A binder for this site on an acyl carrier protein from Actinomycetes faces a mixed surface. Nonpolar side chains, which favor burial, lie beside carboxylates, which need water or a polar partner, and the site spans both helices and a loop.

Target sequence: MSDSLRAWLVDAVAGYLGLPPAQVGTDVALRSLGFDSVHAMGLCVDIEERWGILVDPTLAWDFPTIDTIVAHLGGQVGPTTRRPDGPGADPGPPGHRGPTAGRSSS

Starting binder sequence: PPPLYRSLNYRLWKRRIRMFVPVARRRRGEGPPLIEFIEDIIEFLRRAKRELPGMAEQIEELIRLAEEVRRIIEEMLRQQ

Predicted complex (target, then binder):
């Protein structure tokens, strides 16, 4: 999750700023790259849409680098899921087994 | 259009604009100046409305909401 999130954030920020992803350092303050209020709003929206994580619009001020955003979001995984799949935990007797049958074909 | 217009989803932007109120209440003036933040958002939305005529009605509703949220936050800050 954290590596996927970090890579996704690099690509997202690069897209907002019109930079190659290689020029977006994960330890660099986003505002020093020209990241502004509107970029921050769009990022918060995109994080919720892609990752299901609800974040405050002040995210890039509270956590000014990609690395700090990743650390914050990794610690704030939504209350609906403590772990992505819980591979050591059977979800329960009601048959919540994977709903994946037939849904990935279209 | 810039990538930010790709992110301009009416339902998600509406939720984020509404979040300024509880964020302002929680932060009580710490952090970035939220009035300036929402004013930047309003200016962006006005430009987006001109550039995305297919979304103009939705964007106008976002602008009205953002202006109302700004008024609410201004009142909260005066009451500190």

All structures and outcomes here come from computation, and no affinity is measured. The starting binder has three helices. Helix 1 lies against target Tyr16 and Val38, helix 2 runs from target Val45 and Glu48 to the loop around Pro57, and helix 3 meets target Trp61, Met41 and Val38. Each variant is made from the running best and compared with it, and substitutions always refer to the binder.

## Variant 1: L4I/L12S

L4I/L12S is a better predicted binder than the starting design. In helix 1, Ile4 retains leucine's packing on target Tyr16 and Val38 but leaves His39. In helix 2, Ser12 still meets target Val45 but no longer reaches Glu49. Taking a nonpolar group away from that carboxylate may help, although neither substitution is tested alone. Both are carried forward.

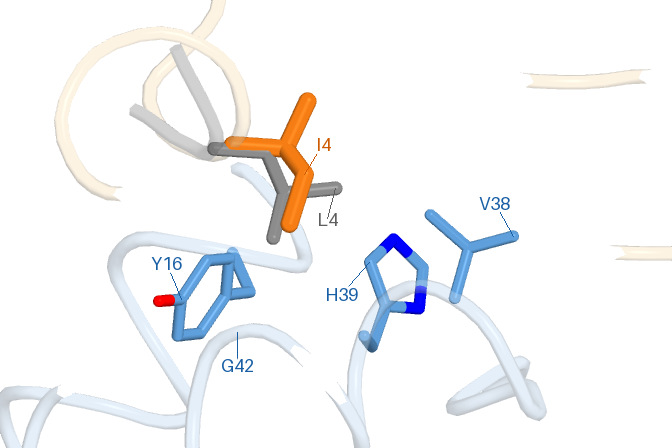
L4I with target Tyr16, Val38, His39 and Gly42, showing the old side chain in gray, the new one in orange and the target's residues in blue. Throughout, dashed lines are the polar contacts of just the one model drawn; the text counts only contacts that most of the models share.

## Variant 2: R15L/R27Y

Predicted affinity is about unchanged with R15L/R27Y. Leu15 in helix 2 gives up arginine's salt bridge to target Glu48 and makes only glancing contact. In the following loop, Arg27 pairs with target Asp62 and hydrogen-bonds to Thr58, whereas Tyr27 only hydrogen-bonds to Asp62. These salt bridges appear to add little net benefit, and the running best stays.

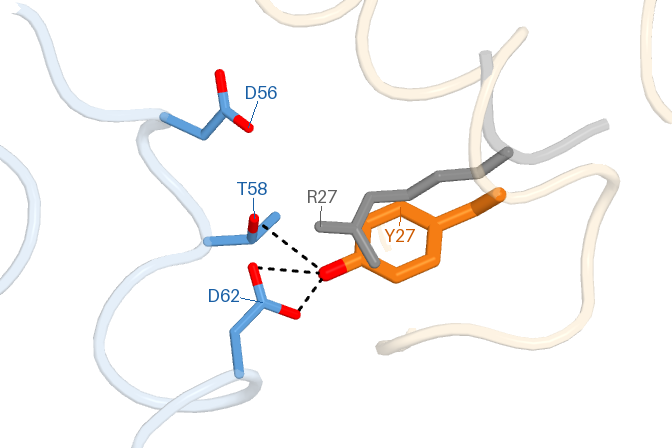
R27Y with target Asp56, Thr58 and Asp62.

## Variant 3: F44K

With F44K, predicted affinity falls sharply. Phe44 in helix 3 packs on target Val38. Lysine still touches that valine and adds a salt bridge to target Asp36, but it is probably a poor replacement for a broad nonpolar ring. Binder Asp40 also comes close to the like charge of target Asp36, and binder Ile4 loses target Tyr16.

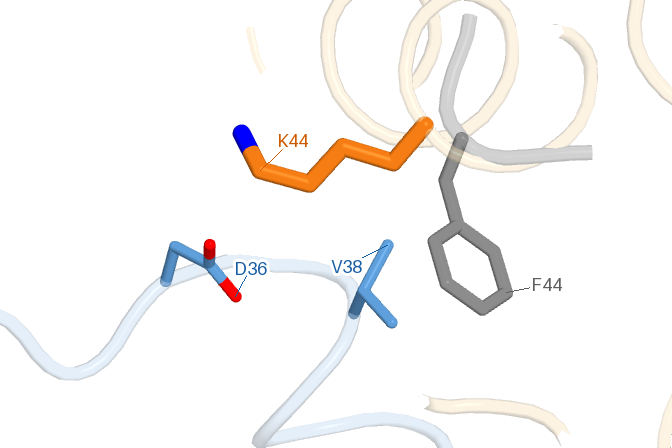
F44K with target Asp36 and Val38.

## Variant 4: F44I

F44I is a much poorer predicted binder. Isoleucine keeps both the nonpolar character and the contact with target Val38, while at the start of helix 3, binder Pro33 loses target Trp61. Taken with the lysine result, this suggests that position 44 needs the size or flat shape of phenylalanine as well as its hydrophobicity.

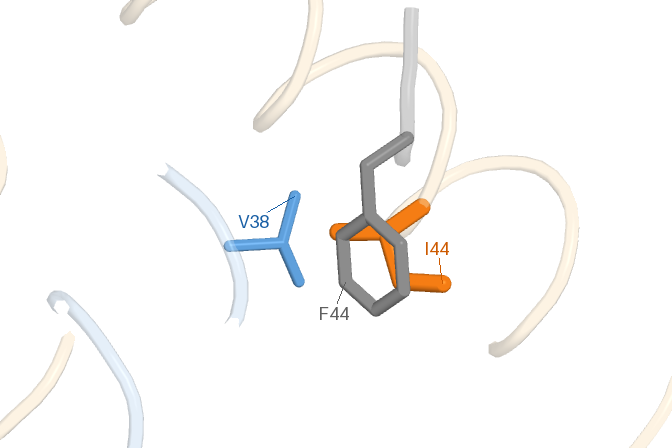
F44I with target Val38.

## Variant 5: I4F/P32Y

I4F/P32Y leaves predicted affinity essentially level. Phe4 covers target Tyr16 and Val38 as isoleucine does, and also reaches His39. At the start of helix 3, Tyr32 has no persistent contact, whereas proline rests on target Thr58 and Trp61. The substitutions may each be neutral or may offset one another, and neither is kept.

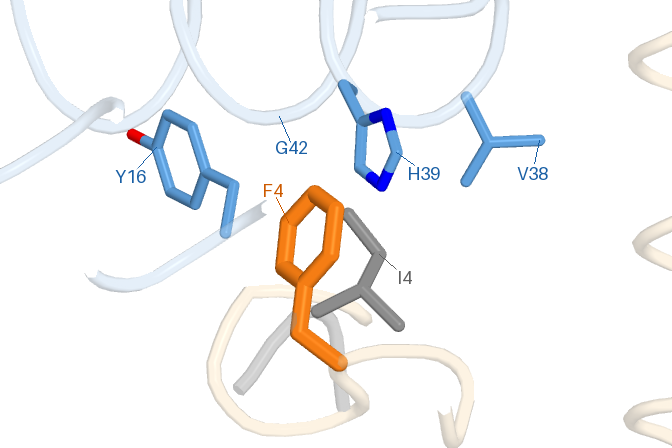
I4F with target Tyr16, Val38, His39 and Gly42.

## Variant 6: F20V/P33I

Predicted affinity falls with F20V/P33I. Phe20 in helix 2 packs on target Pro57, which the shorter valine only grazes. Ile33 preserves proline's contact with target Trp61, but neighboring binder Pro32 loses both Thr58 and Trp61. Thinner coverage of target Pro57 is a plausible cause, as is altered backbone geometry at the start of helix 3.

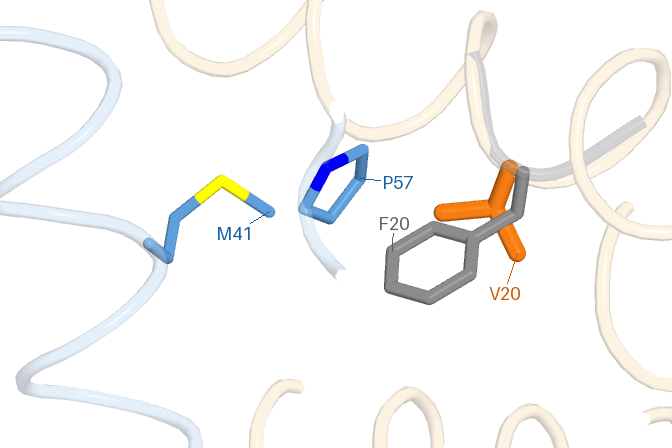
F20V with target Met41 and Pro57.

## Variant 7: P3L

P3L makes no appreciable difference to predicted affinity. Near the binder's amino terminus, leucine lies against target Gly15 and Tyr16 just as proline does. This edge of the interface seems to accept either nonpolar side chain, and the running best retains Pro3.

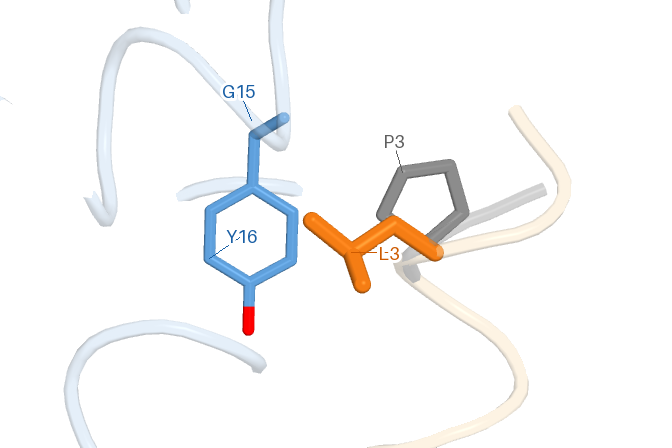
P3L with target Gly15 and Tyr16.

## Variant 8: W13E/P32I

W13E/P32I is a far poorer predicted binder, and no reliable binding arrangement emerges. In the running best, Trp13 in helix 2 packs on target Met41, and Pro32 on target Thr58 and Trp61. Replacing a large ring with a carboxylate beside methionine is the likelier cause, since Pro32 is replaced without net loss in variant 5, but the pair cannot be separated.

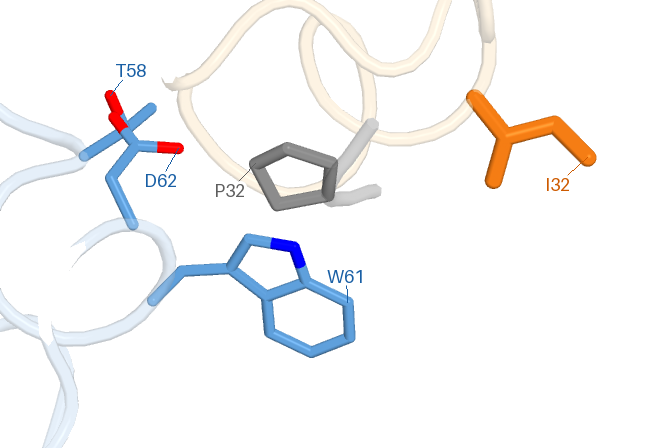
P32I, with the variant laid onto the earlier design's pose, and target Thr58, Trp61 and Asp62.

## Variant 9: P32D

Predicted affinity rises with P32D. Aspartate gives up proline's packing on target Thr58 and Trp61 and forms no lasting contact of its own. Binder Leu34 now meets target Trp61, and binder Phe37 shifts from target Thr58 to Pro57. The benefit therefore looks indirect: aspartate often stabilizes the beginning of a helix and may help reseat helix 3. This variant becomes the running best.

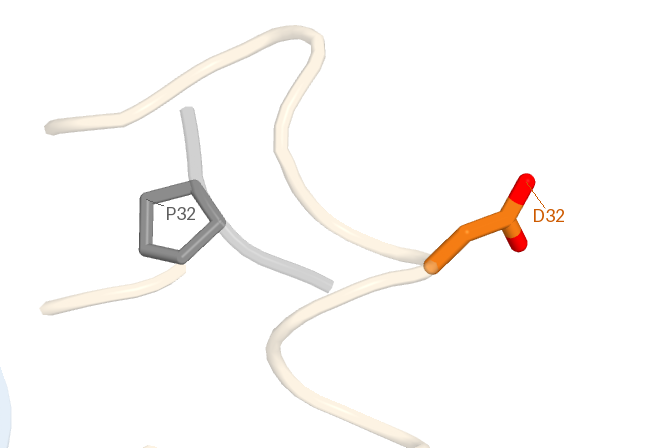
P32D, with the old binder laid onto the new pose and no target residue close enough to be drawn.

## Variant 10: F20R

F20R causes a steep fall in predicted affinity, leaving the binder without a dependable placement. In the running best, Phe20 packs on target Met41 and Pro57, neither of which can pair with a positive charge. Together with the loss seen in variant 6, this points to a need for nonpolar bulk at position 20.

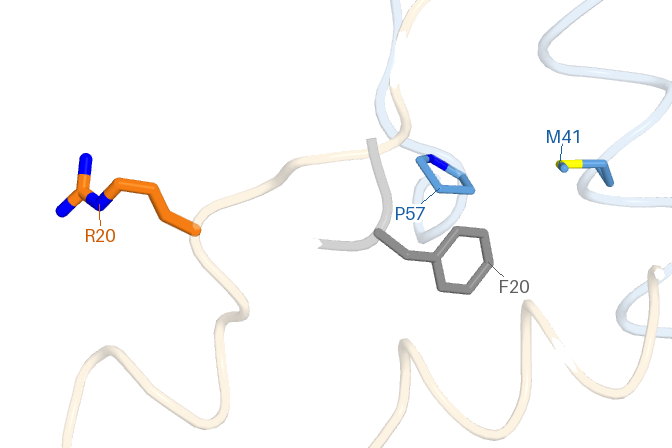
F20R, with the variant laid onto the earlier design's pose, and target Met41 and Pro57.

## Variant 11: V23I

V23I is a better predicted binder. Both side chains pack on target Asp56 from the far end of helix 2. With isoleucine, binder Arg16 also reaches target Val45 and Pro57, and binder Glu30 meets target Trp61. The added carbon may improve the fit of this helix against the target loop. Ile23 is carried forward.

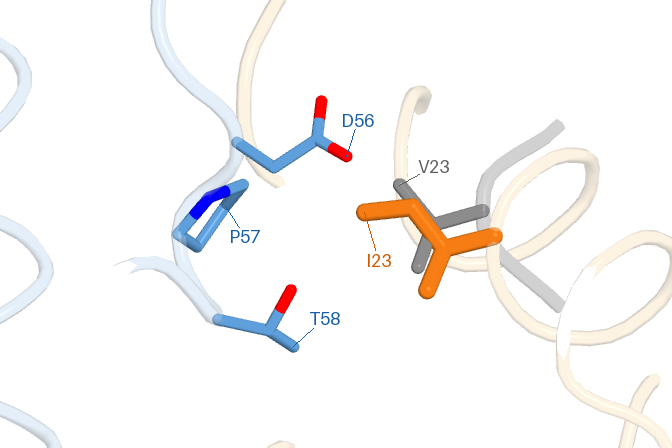
V23I with target Asp56, Pro57 and Thr58.

## Variant 12: R16Q/I41M

R16Q/I41M lowers predicted affinity. Arg16 in helix 2 packs on target Met41, Val45 and Pro57, hydrogen-bonds to the Cys44 backbone and forms a salt bridge with Glu48. Glutamine keeps only the Met41 contact and adds a hydrogen bond to the target Val55 backbone. In helix 3, the methionine replacing binder Ile41 still touches target Met41 but loses Val38. Either substitution could account for the decline.

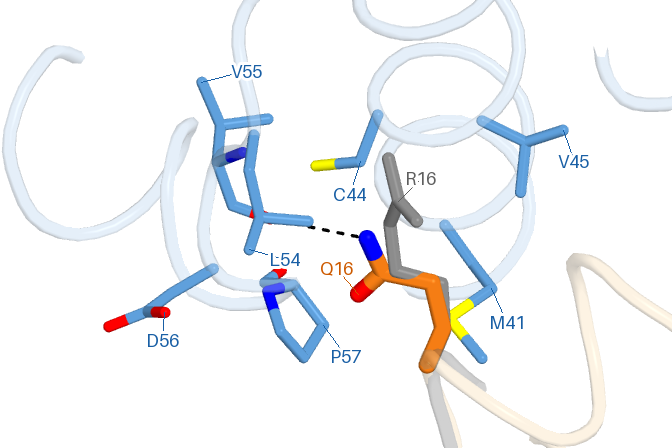
R16Q, with the old binder laid onto the new pose, and target Met41, Cys44, Val45 and Leu54 through Pro57.

## Variant 13: I4L/I23V

The double reversion I4L/I23V is a much poorer predicted binder. Leu4 regains target His39, while Val23 leaves target Asp56 and only brushes Thr58. Binder Arg16 loses the packing on target Val45 and Pro57 that arrived with Ile23. This agrees with the benefit of isoleucine in variant 11, but the share due to position 4 is unresolved.

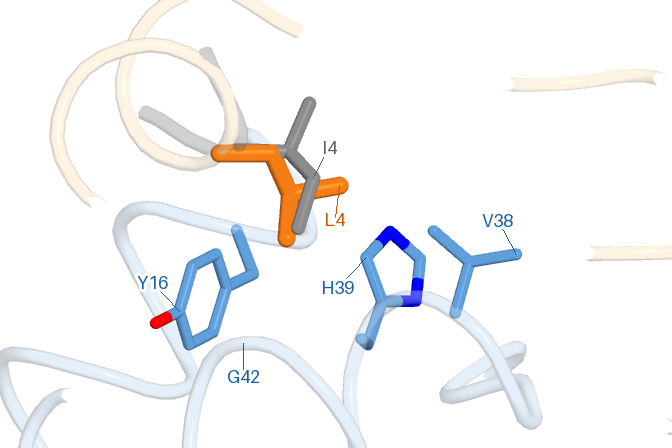
I4L with target Tyr16, Val38, His39 and Gly42.

## Variant 14: L34Q

Predicted affinity falls steeply with L34Q. Glutamine in helix 3 still lies against target Trp61, but it presents a polar amide to the ring where leucine presents hydrocarbon. Binder Glu30 also loses target Trp61, and binder Phe37 loses target Thr58. A new hydrogen bond from binder Asp40 to target Ser37 does not compensate, suggesting that nonpolar cover of the tryptophan matters more.

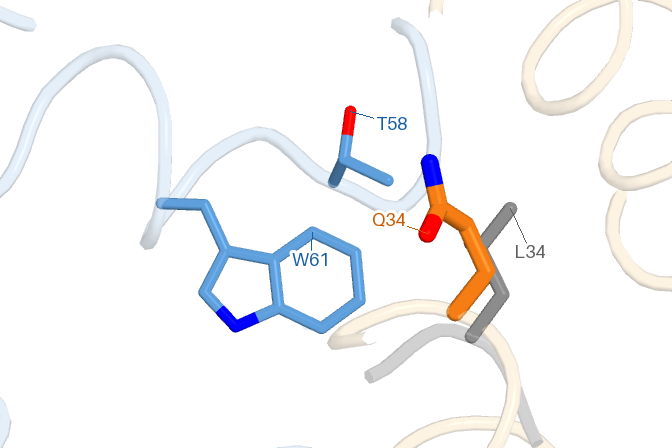
L34Q with target Thr58 and Trp61.

## Variant 15: D40W

D40W is a far poorer predicted binder, with no trustworthy model of the complex. Asp40 in helix 3 only skims target Ser37 and Val38, so lost contacts do not explain the result. Tryptophan may be too bulky for the space between this helix and the target.

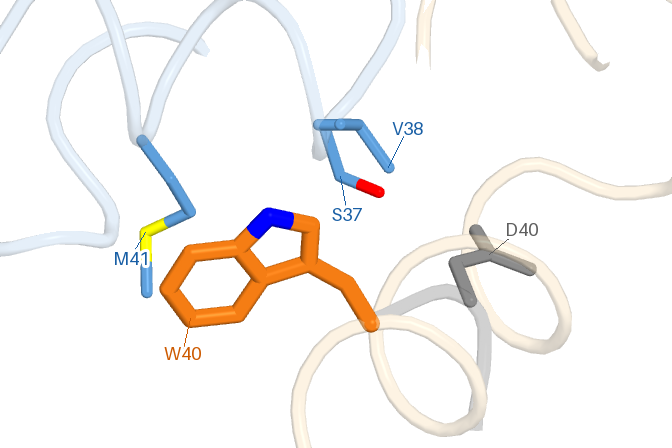
D40W with target Ser37, Val38 and Met41.

## Variant 16: I23K/I41F

With I23K/I41F, predicted affinity falls heavily and the binder's position becomes uncertain. In the running best, Ile23 packs on target Asp56, and Ile41 on target Val38 and Met41. Lysine could in principle pair with the aspartate, but it lacks isoleucine's compact branched shape, and phenylalanine may crowd the center of the interface. Neither effect is isolated.

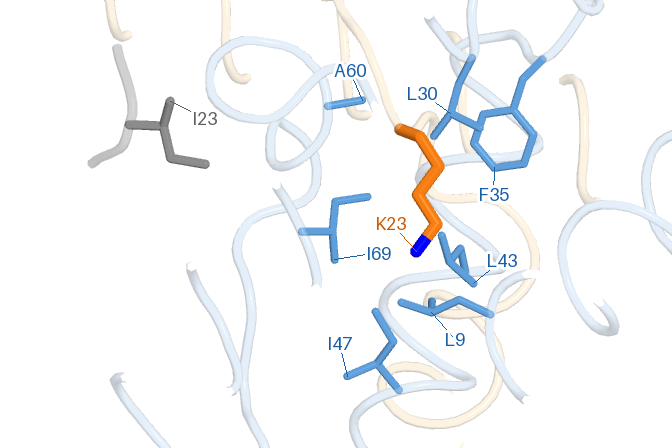
I23K, with the variant laid onto the earlier design's pose, and target Leu9, Leu30, Phe35, Leu43, Ile47, Ala60 and Ile69.

## Variant 17: R16N

Predicted affinity holds roughly steady with R16N. Asparagine keeps only the packing on target Met41, giving up the salt bridge to Glu48 and the hydrogen bond to the Cys44 backbone. Binder Phe20 gains target Met41 and binder Ile23 gains target Pro57, which may compensate. Arginine thus appears dispensable, casting suspicion on I41M in variant 12, but it stays in the running best.

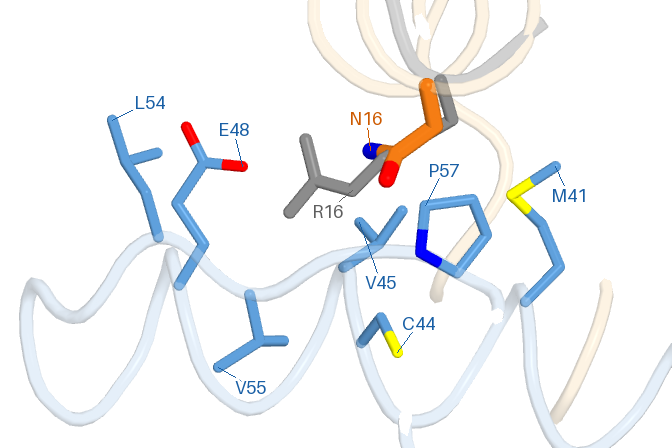
R16N with target Met41, Cys44, Val45, Glu48, Leu54, Val55 and Pro57.

## Variant 18: R16L/G31L

R16L/G31L is a better predicted binder. Leu16 trades arginine's polar interactions for packing on target Met41, Cys44 and Pro57, and binder Ile23 extends to target Pro57 and Thr58. Position 31, early in helix 3, has no consistent target contact as either glycine or leucine. Leu16 plausibly suits its nonpolar surroundings, but Leu31 could contribute through backbone conformation. Both are carried forward.

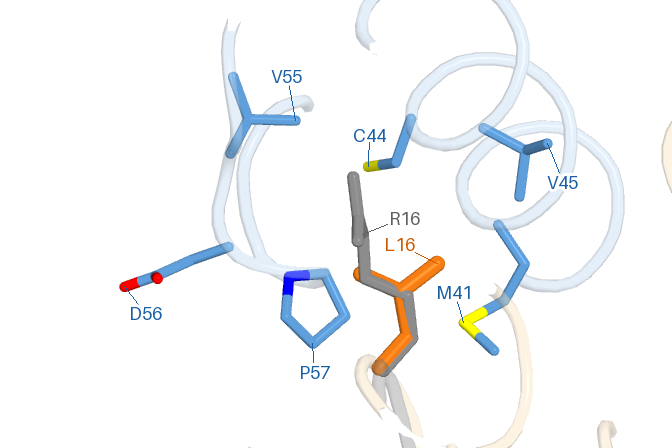
R16L, with the old binder laid onto the new pose, and target Met41, Cys44, Val45, Val55, Asp56 and Pro57.

## The final design

Variant 18 is the overall best. It carries L4I/L12S/R16L/V23I/G31L/P32D, has a confidently modelled interface and is a far better predicted binder than the starting design.

Final binder sequence: PPPIYRSLNYRSWKRLIRMFVPIARRRRGELDPLIEFIEDIIEFLRRAKRELPGMAEQIEELIRLAEEVRRIIEEMLRQQ

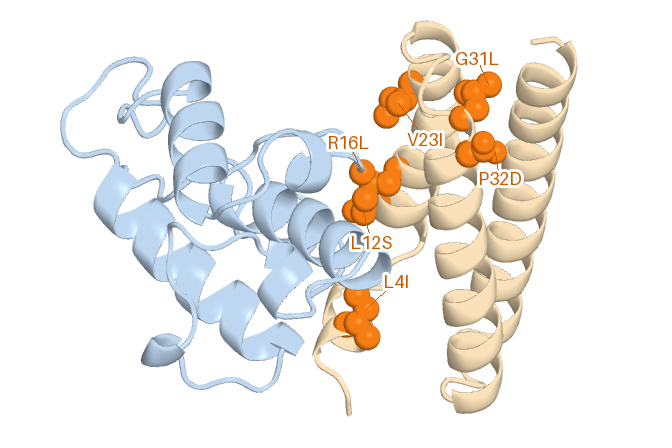
The whole final complex, with the target in pale blue, the binder in pale orange and the side chains that differ from the start as orange spheres.

## What the predictions favor

The predictions favor well-fitted nonpolar cover of target Val38, Met41, Pro57 and Trp61. Single substitutions give the clearest evidence, supporting phenylalanine at binder position 44 against Val38, phenylalanine at 20 against Pro57, leucine at 34 against Trp61 and isoleucine at 23 along the Asp56 loop. Binder Trp13, Leu16 and Ile41 surround target Met41, and binder Ile4 and Ser12 meet target Tyr16 and Val45, respectively, although support for these comes from paired substitutions. Binder Phe37 spans the center but is never varied. Aspartate is favored at binder position 32, apparently for an indirect effect.

Salt bridges to target Glu48 and Asp62 remain in the final design, but predicted affinity changes little in the variants that lose them for other contacts at binder positions 15 and 27. The predictions disfavor charged or polar replacements at binder positions 20, 34 and 44, smaller side chains in place of Phe44 and probably Phe20, and a bulky ring at position 40.